Editing a minibinder against a sucrose phosphatase-like protein

Our target is a sucrose phosphatase-like domain-containing protein from Selenomonadaceae: MDILFASDLDNTLLYSRRHRRAGDLCVERLAGAEQGFMTPPAVELLRRVRAAMRFIPVTTRSVEQYRRIAWPAGTEPAYAVTTNGAVLLYRGAEDAAWRAEVAPVVAAAQEELMRLHALHAENPAFLRCRIVDGAYLFVYCADHVDAEACAAAYRAETHLAVLCSGRKIYFFPQGLDKGAALCALRRRFAPARVYAAGDSIIDLPLLAAADRAFAPRDLPFADSPHIRRHTGAEPFSEWLLGRLMDEI

We start from this 66-residue minibinder: MLTREEKKDLLIDLLLEAYEDKYDDEVGVNVIKDLEDSNEFEFEVTYYDKRGEMRKRTVVIYVEER

Here is the predicted structure of the unmutated complex.
């Protein structure tokens, strides 16, 4: 495959039940309950993308969360990067060389991740506080908490990379990010061109590392010629996949 | 007046919002009783508690429009 397409999943290629439209296809269940959806045009476009290039999800999802996705026929990627770069899956199996390459980055953070987890497990400001696949700390703030202010305070108190999106705070080992993951994918596959898509500040390293990228209209970053913002009336997934197909 | 299907969709969305606000955005709502001639709806809500344990709660909702 001469072209690599590295894409975030949540709010990029699939959407929660709250954002579903009539006719959308359910592609994920949690204990039987419908969770994730794709629009029919996006499924058709993704099928064409999967046939024309190497499609690789790059997601914060844990391995378990990723495996909940029931890919529509012809859309399932052979490779996926989960856990913000800590795991590479090939046809559902973890790649040992990738894990070995990432292991020093994750190991360097282990003591601090465990310290923060223990410190905040009972903090009433946090509704969830968990270590994800042993690689990063995820926090979900109570509604009244100013999550961005909390994240800013933590940046002064820890050597971990602290990112905030809505009510979620992520504590990543330094060097565990989607940009580093994309650089590792470039080394592994040596593609002639790299496209990326993502919807949040966590995706900015991914978008920056690509030759061309697609982002929603409202994502706060300094405009860049290689990152295209959503301009159409259609859902972001449909727009970005359509623009990607136009590039080839 | 809302149709039964419209009421069901609205109630699912309200439960998702309430539990997502209380726990996190990993919440599932299944319909476990949907009797056409009843103002009663019964749901199973799946969510994760603070310790990460998957929990299930049966919620019964009665809807009366006047």
């Amino acid at each position: 495959m001469d072209i690599l397409f590295a894409s975030d999943l949540d709010n990029t290629l699939l959407y929660s039940r709250r954002h579903r439209r009539a006719g959308d296809l359910c592609v994920e269940r949690l204990a039987g309950a419908e969770q994730g959806f794709m629009t029919p045009p996006a499924v058709e476009l993704l099928r064409r993308v999967r046939a024309a290039m190497r499609f690789i999800p790059v997601t914060t999802r844990s391995v378990e969360q990723y495996r909940r996705i029931a890919w529509p026929a012809g859309t399932e990627p052979a490779y996926a990067v989960t856990t913000n770069g800590a795991v590479l899956l090939y046809r559902g199996a973890e790649d040992a060389a990738w894990r070995a390459e990432v292991a020093p980055v994750v190991a360097a953070a282990q003591e601090e991740l465990m310290r923060l987890h223990a410190l905040h497990a009972e903090n009433p400001a946090f509704l969830r506080c968990r270590i994800v696949d042993g690689a990063y700390l995820f926090v979900y703030c109570a509604d009244h908490v100013d999550a961005e202010a909390c994240a800013a305070a933590y940046r002064a108190e820890t050597h971990l990379a602290v990112l905030c999106s809505g009510r979620k705070i992520y504590f990543f080992p330094q060097g565990l990010d989607k940009g580093a993951a994309l650089c590792a994918l470039r080394r592994r596959f040596a593609p002639a061109r790299v496209y990326a898509a993502g919807d949040s500040i966590i995706d900015l390293p991914l978008l920056a590392a690509a030759d061309r990228a697609f982002a929603p209209r409202d994502l706060p970053f300094a405009d860049s010629p290689h990152i295209r913002r959503h301009t159409g009336a259609e859902p972001f997934s449909e727009w970005l996949l359509g623009r990607l197909m136009d590039e080839i | 007046m809302l149709t039964r299907e419209e009421k069901k969709d609205l109630l699912i969305d309200l439960l998702l919002e309430a539990y997502e606000d209380k726990y996190d955005d990993e919440v599932g709502v299944n319909v476990i009783k949907d009797l056409e001639d009843s103002n009663e709806f019964e749901f199973e809500v799946t969510y994760y508690d603070k310790r990460g344990e998957m929990r299930k709660r049966t919620v019964v909702i009665y809807v009366e429009e006047r």

The site is rich in positive charge. The binder's first helix faces target Arg17, Arg20 and Arg167. The loop and strand that follow run past target Lys168, Arg68 and Gln35, and the binder's later strands lie near target Leu30 and Arg128. Every structure and binding outcome here is computed, and none has been measured. Each mutant is compared with the template, meaning the best design so far.

We begin with D21W, which is predicted to match the template. Binder Asp21, in the first helix, forms a salt bridge with target Arg167 but sits near the like charge of target Asp143. Tryptophan gives up the bridge, packs against Asp143 and keeps the backbone hydrogen bond to Arg167. Losing an attraction and a repulsion together may come out even. The template stays.

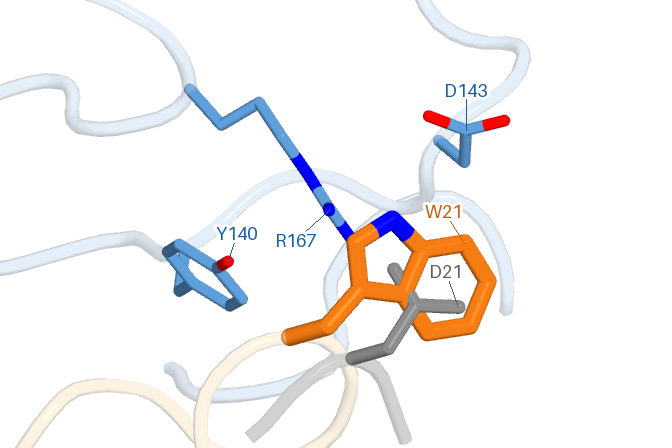
D21W beside target Tyr140, Asp143 and Arg167, with the old side chain gray, the new one orange and the target's residues blue. Only one of the repeated predictions is pictured each time, with dashes for its possible hydrogen bonds; the discussion ignores those that don't recur across predictions.

For D21G/K22R/E26D, the predicted effect on binding is neutral. Glycine also keeps the backbone bond to target Arg167, and binder position 22 only grazes target Leu127 either way. In the first strand, the shorter Asp26 holds its salt bridge to target Arg68 but loses the hydrogen bond to target Gln65. We carry none of these forward.

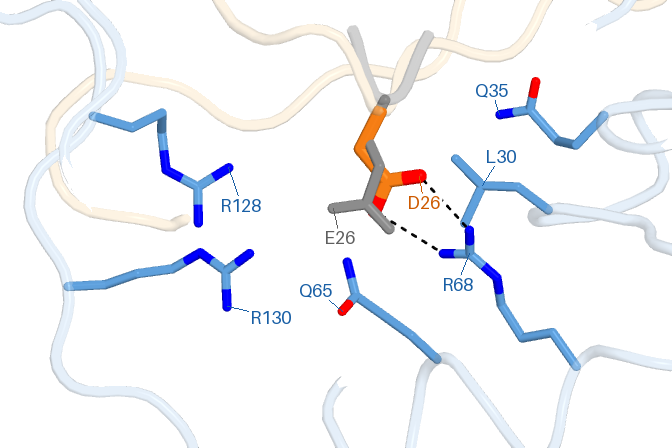
E26D, with target Gln35, Gln65, Arg68 and Arg128 among the residues drawn.

In the modelling, D25E appears to be neutral. This binder loop residue pairs with target Lys168, and the longer glutamate keeps the pairing while adding some packing. Either acid seems to serve, and Asp25 remains.

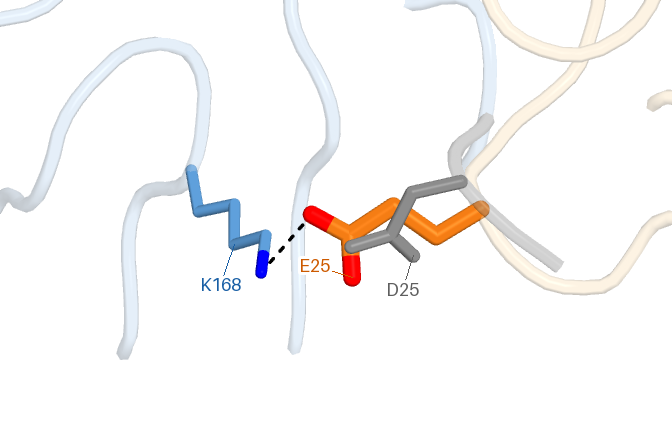
D25E beside target Lys168.

The set D9Q/I12L/M54L is predicted to underperform the template. Binder Asp9 bridges target Arg17 and Arg20, whereas neutral glutamine merely brushes Arg20, and nearby binder Asp13 loses its bridge to Arg17 too. Leu12 lies against Arg17 as isoleucine did, and Leu54 gains packing on target Leu30. The lost charge pairs are the likeliest cost, though the edits are not separated. We drop them.

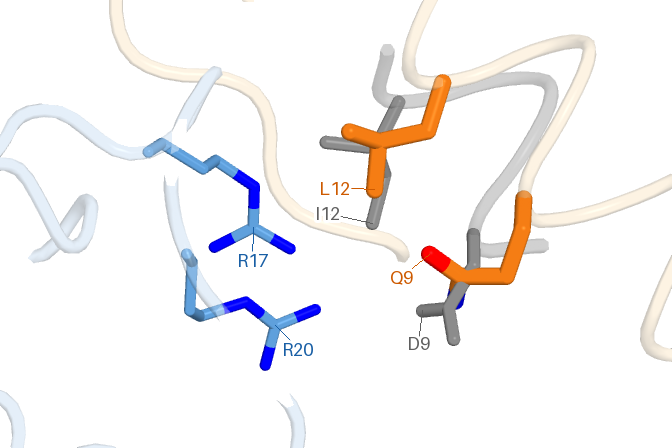
D9Q and I12L beside target Arg17 and Arg20.

With L16I, the predicted effect is favorable for binding. Binder Leu16, in the first helix, rests against target Arg17, while the branched isoleucine makes only glancing contact with Arg17 and Arg18. Elsewhere, binder Asp25 gains packing on target Lys168, and binder Arg51 loses its bridge to target Glu122. These contacts don't readily explain the gain. This mutant becomes the template.

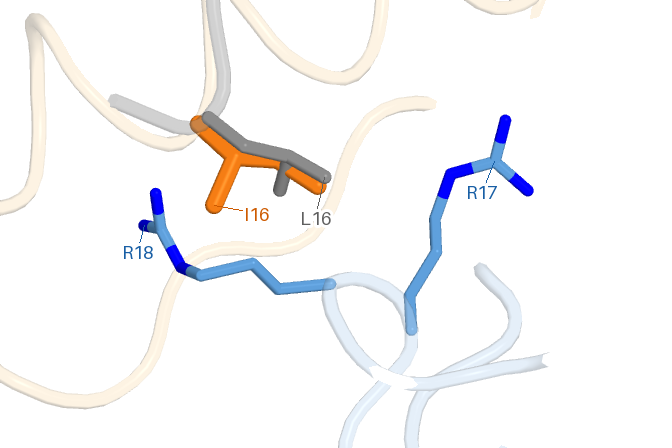
L16I beside target Arg17 and Arg18.

By the calculations, E20W/Y48E/K50V appears to compromise binding severely. The mutant cannot be placed on the target with confidence, so we can only consider what it removes. Binder Glu20 pairs with target Arg18, binder Tyr48 lies on target Leu30, and binder Lys50 hydrogen-bonds to the target backbone at Ala121, Asn123 and Phe126. Each replacement changes the chemistry sharply, and any could be responsible. The template stands.

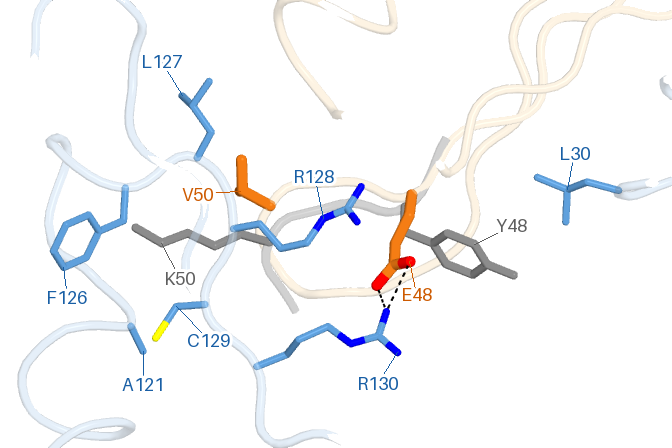
K50V and Y48E, with target Leu30, Ala121, Phe126 and Arg128 among the residues drawn.

K22R on its own is predicted to bind about as well as the template. At this position in the binder's helix, arginine keeps the positive charge and, like lysine, scarcely reaches target Leu127. We keep Lys22.

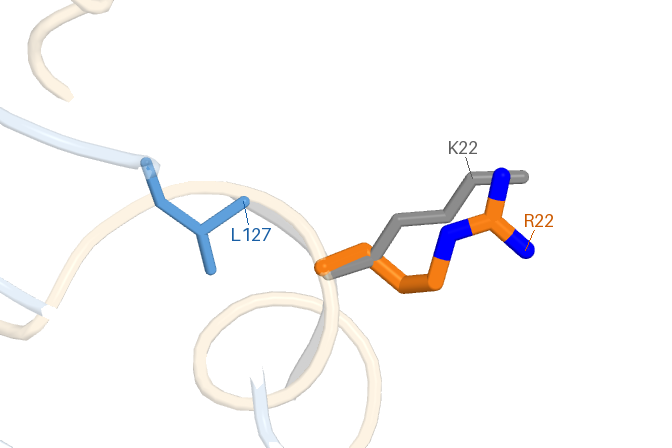
K22R beside target Leu127.

For E20L/D21W/E26S, the predicted effect on binding is strongly unfavorable, and no reliable complex emerges. The edits remove the binder acids that pair with target Arg18, Arg167 and Arg68. Since D21W alone was tolerated in the starting design, suspicion falls on the other edits, or on losing so much negative charge at once. We set this mutant aside.

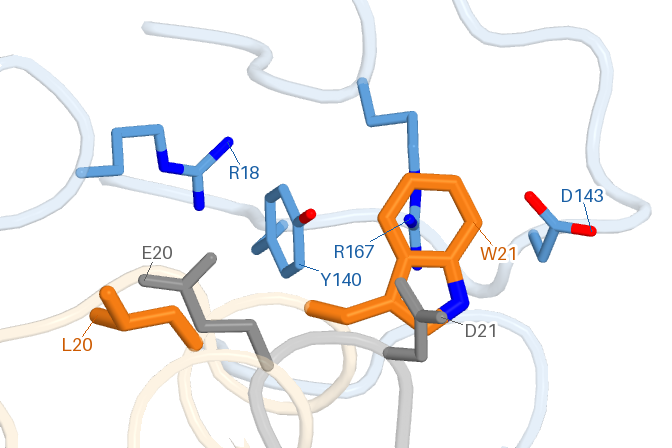
D21W and E20L beside target Arg18, Tyr140, Asp143 and Arg167.

In the models, K22Q appears to compromise binding. Glutamine skims target Leu127 just as lysine does, so the direct contact offers no explanation. Nearby, binder Asp25 loses its packing on target Phe138 and Tyr140, although other contacts form. Because arginine was tolerated, a positive charge here may help position the binder's acidic loop. Lys22 stays.

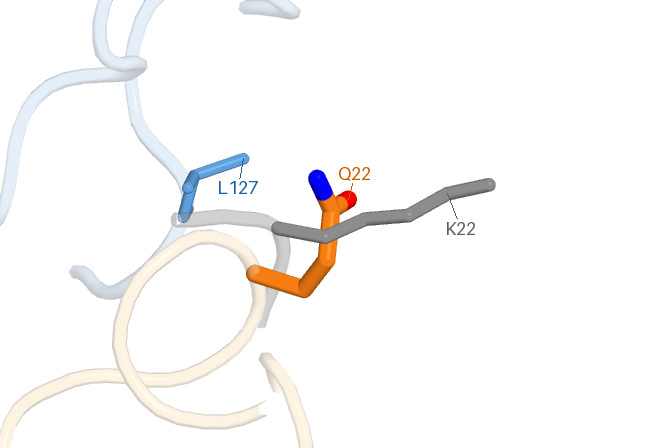
K22Q beside target Leu127.

The set D24S/Y48F/G52D is predicted to outperform the template. In the binder's loop, Ser24 gives up the salt bridge to target Arg128. Asp52, in the third strand, now bridges that arginine and packs on target Arg130, where glycine offered almost nothing. Phe48, in the second strand, lies against target Leu30 and Arg128. Binder Glu26 also gains a bridge to Arg128, and binder Lys50 forms backbone-to-backbone hydrogen bonds with target Leu127 and Cys129. Engaging Arg128 from new positions may let the binder settle against this strand. All three edits enter the template.

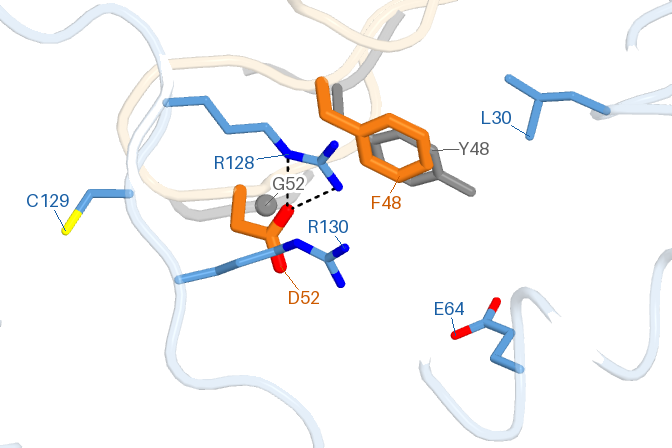
Y48F and G52D, with target Leu30, Arg128, Cys129 and Arg130 among the residues drawn.

For the reversion S24D, the predicted effect is unfavorable for binding. Aspartate regains its bridge to target Arg128, which serine hardly contacts, yet binder Lys50 loses its backbone bonds to target Leu127 and Cys129. With binder Asp25, Glu26 and Asp52 already around that arginine, another acid may crowd the site. So an added salt bridge need not help. Ser24 earns its place in this setting, and we keep it.

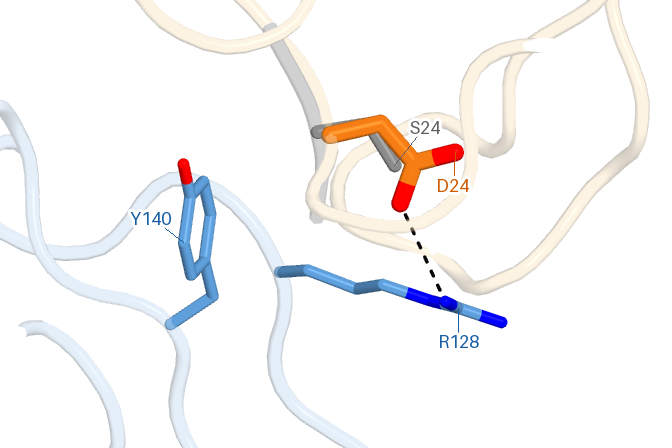
S24D beside target Arg128 and Tyr140.

According to the modelling, D25F/G28L/D52Y appears to compromise binding heavily, leaving no trustworthy placement. In the template, binder Asp25 and Asp52 both bridge target Arg128, which aromatic rings cannot do. Binder Gly28 sits close to target Leu30, Ala33 and Gln35, where leucine may be too bulky. We cannot divide the blame, and the template is unchanged.

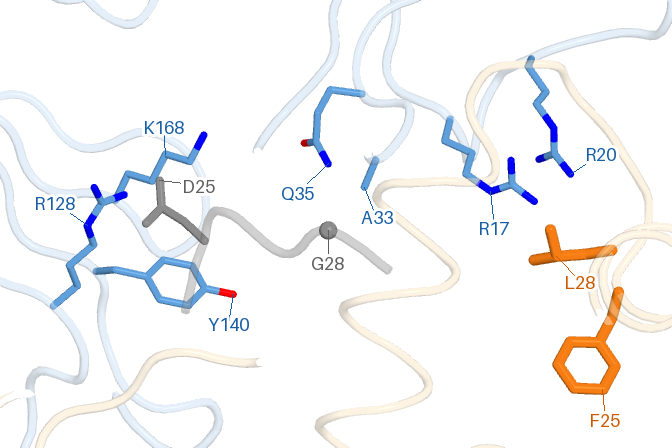
D25F and G28L laid onto the earlier design's pose, with target Ala33, Gln35, Arg128 and Tyr140 among the residues drawn.

D9M/D21Q/G28L is predicted to fall far below the template. Binder Met9 loses the bridges to target Arg17 and Arg20. Binder Gln21 trades its bridge to target Arg167 for a hydrogen bond to target Asp143. Binder Leu28 packs on target Leu30 and Gln35, but its neighbors let go: Val27 loses its backbone bond to Gln35, and Glu26 its bond to target Gln65. The added bulk may push the strand away, compounding the lost charge pairs. None of these is kept.

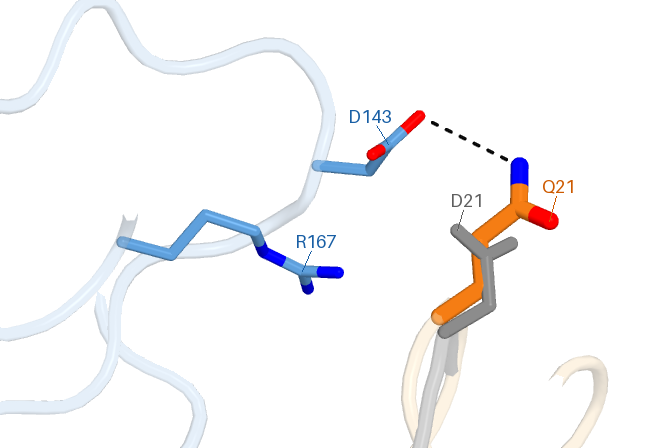
D21Q beside target Asp143 and Arg167.

With D25H, the predicted effect on binding is unfavorable. Binder Asp25 bridges target Arg128 while packing on target Phe138 and Tyr140. Histidine rests against Tyr140 and target Lys168 but forms no salt bridge. Together with the earlier tolerance of glutamate, this suggests that negative charge matters here, and Asp25 stays.

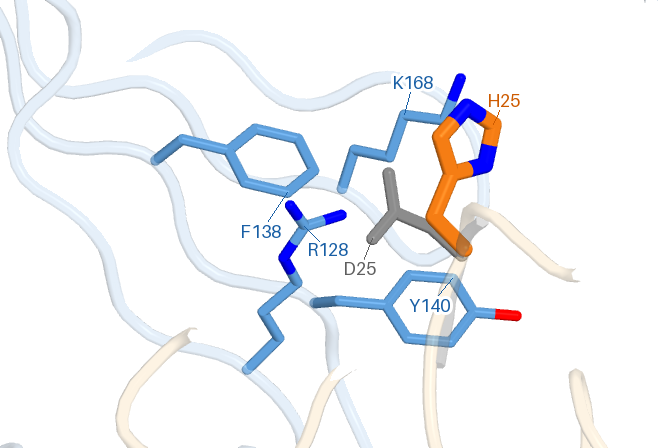
D25H beside target Arg128, Phe138, Tyr140 and Lys168.

In the calculations, Y47F appears to be neutral. Neither ring makes lasting contact with the target from this position in the binder's second strand, so removing the hydroxyl probably changes little. We retain Tyr47.

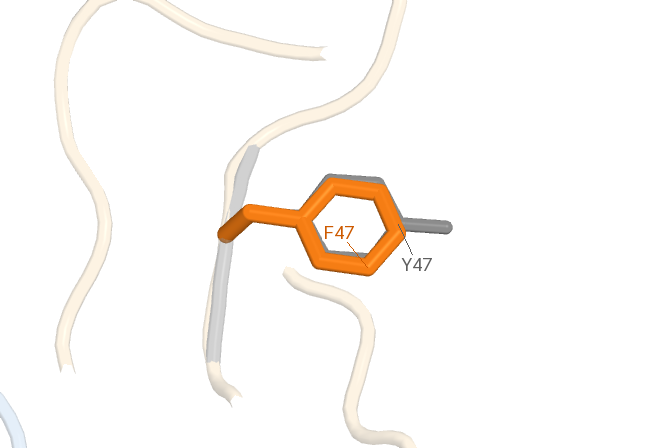
Y47F, with no target residue close enough to be drawn.

The best design overall carries L16I/D24S/Y48F/G52D. It has a confidently modelled interface and is predicted to bind far better than the starting design. Its sequence is: MLTREEKKDLLIDLLIEAYEDKYSDEVGVNVIKDLEDSNEFEFEVTYFDKRDEMRKRTVVIYVEER

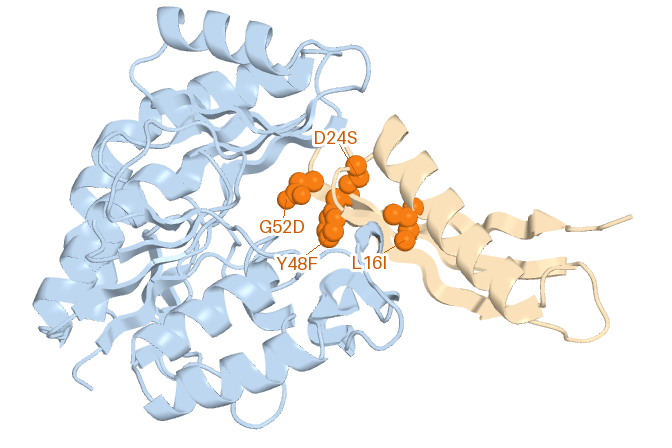
The whole final complex, with the target pale blue, the binder pale orange and the side chains that differ from the start as orange spheres.

So what does this target want? The predictions favor well-placed acids: binder Asp9 and Asp13 against target Arg17 and Arg20, binder Asp25, Glu26 and Asp52 around target Arg128, and Glu26 also reaching target Arg68. They favor keeping the backbone hydrogen bonds from binder Glu20, Val27 and Lys50 to the target, with an aromatic ring at binder position 48 against target Leu30. On the binder they also prefer isoleucine at 16, a positive side chain at 22 and serine over aspartate at 24, while positions 21 and 47 allow some latitude.

The predictions argue against stripping out acids that face the target's arginines, and equally against adding an acid at binder position 24 once Arg128 is well supplied. Replacing binder Glu20 with a hydrophobic residue or enlarging binder Gly28 also looks risky, although those changes were only seen alongside other edits.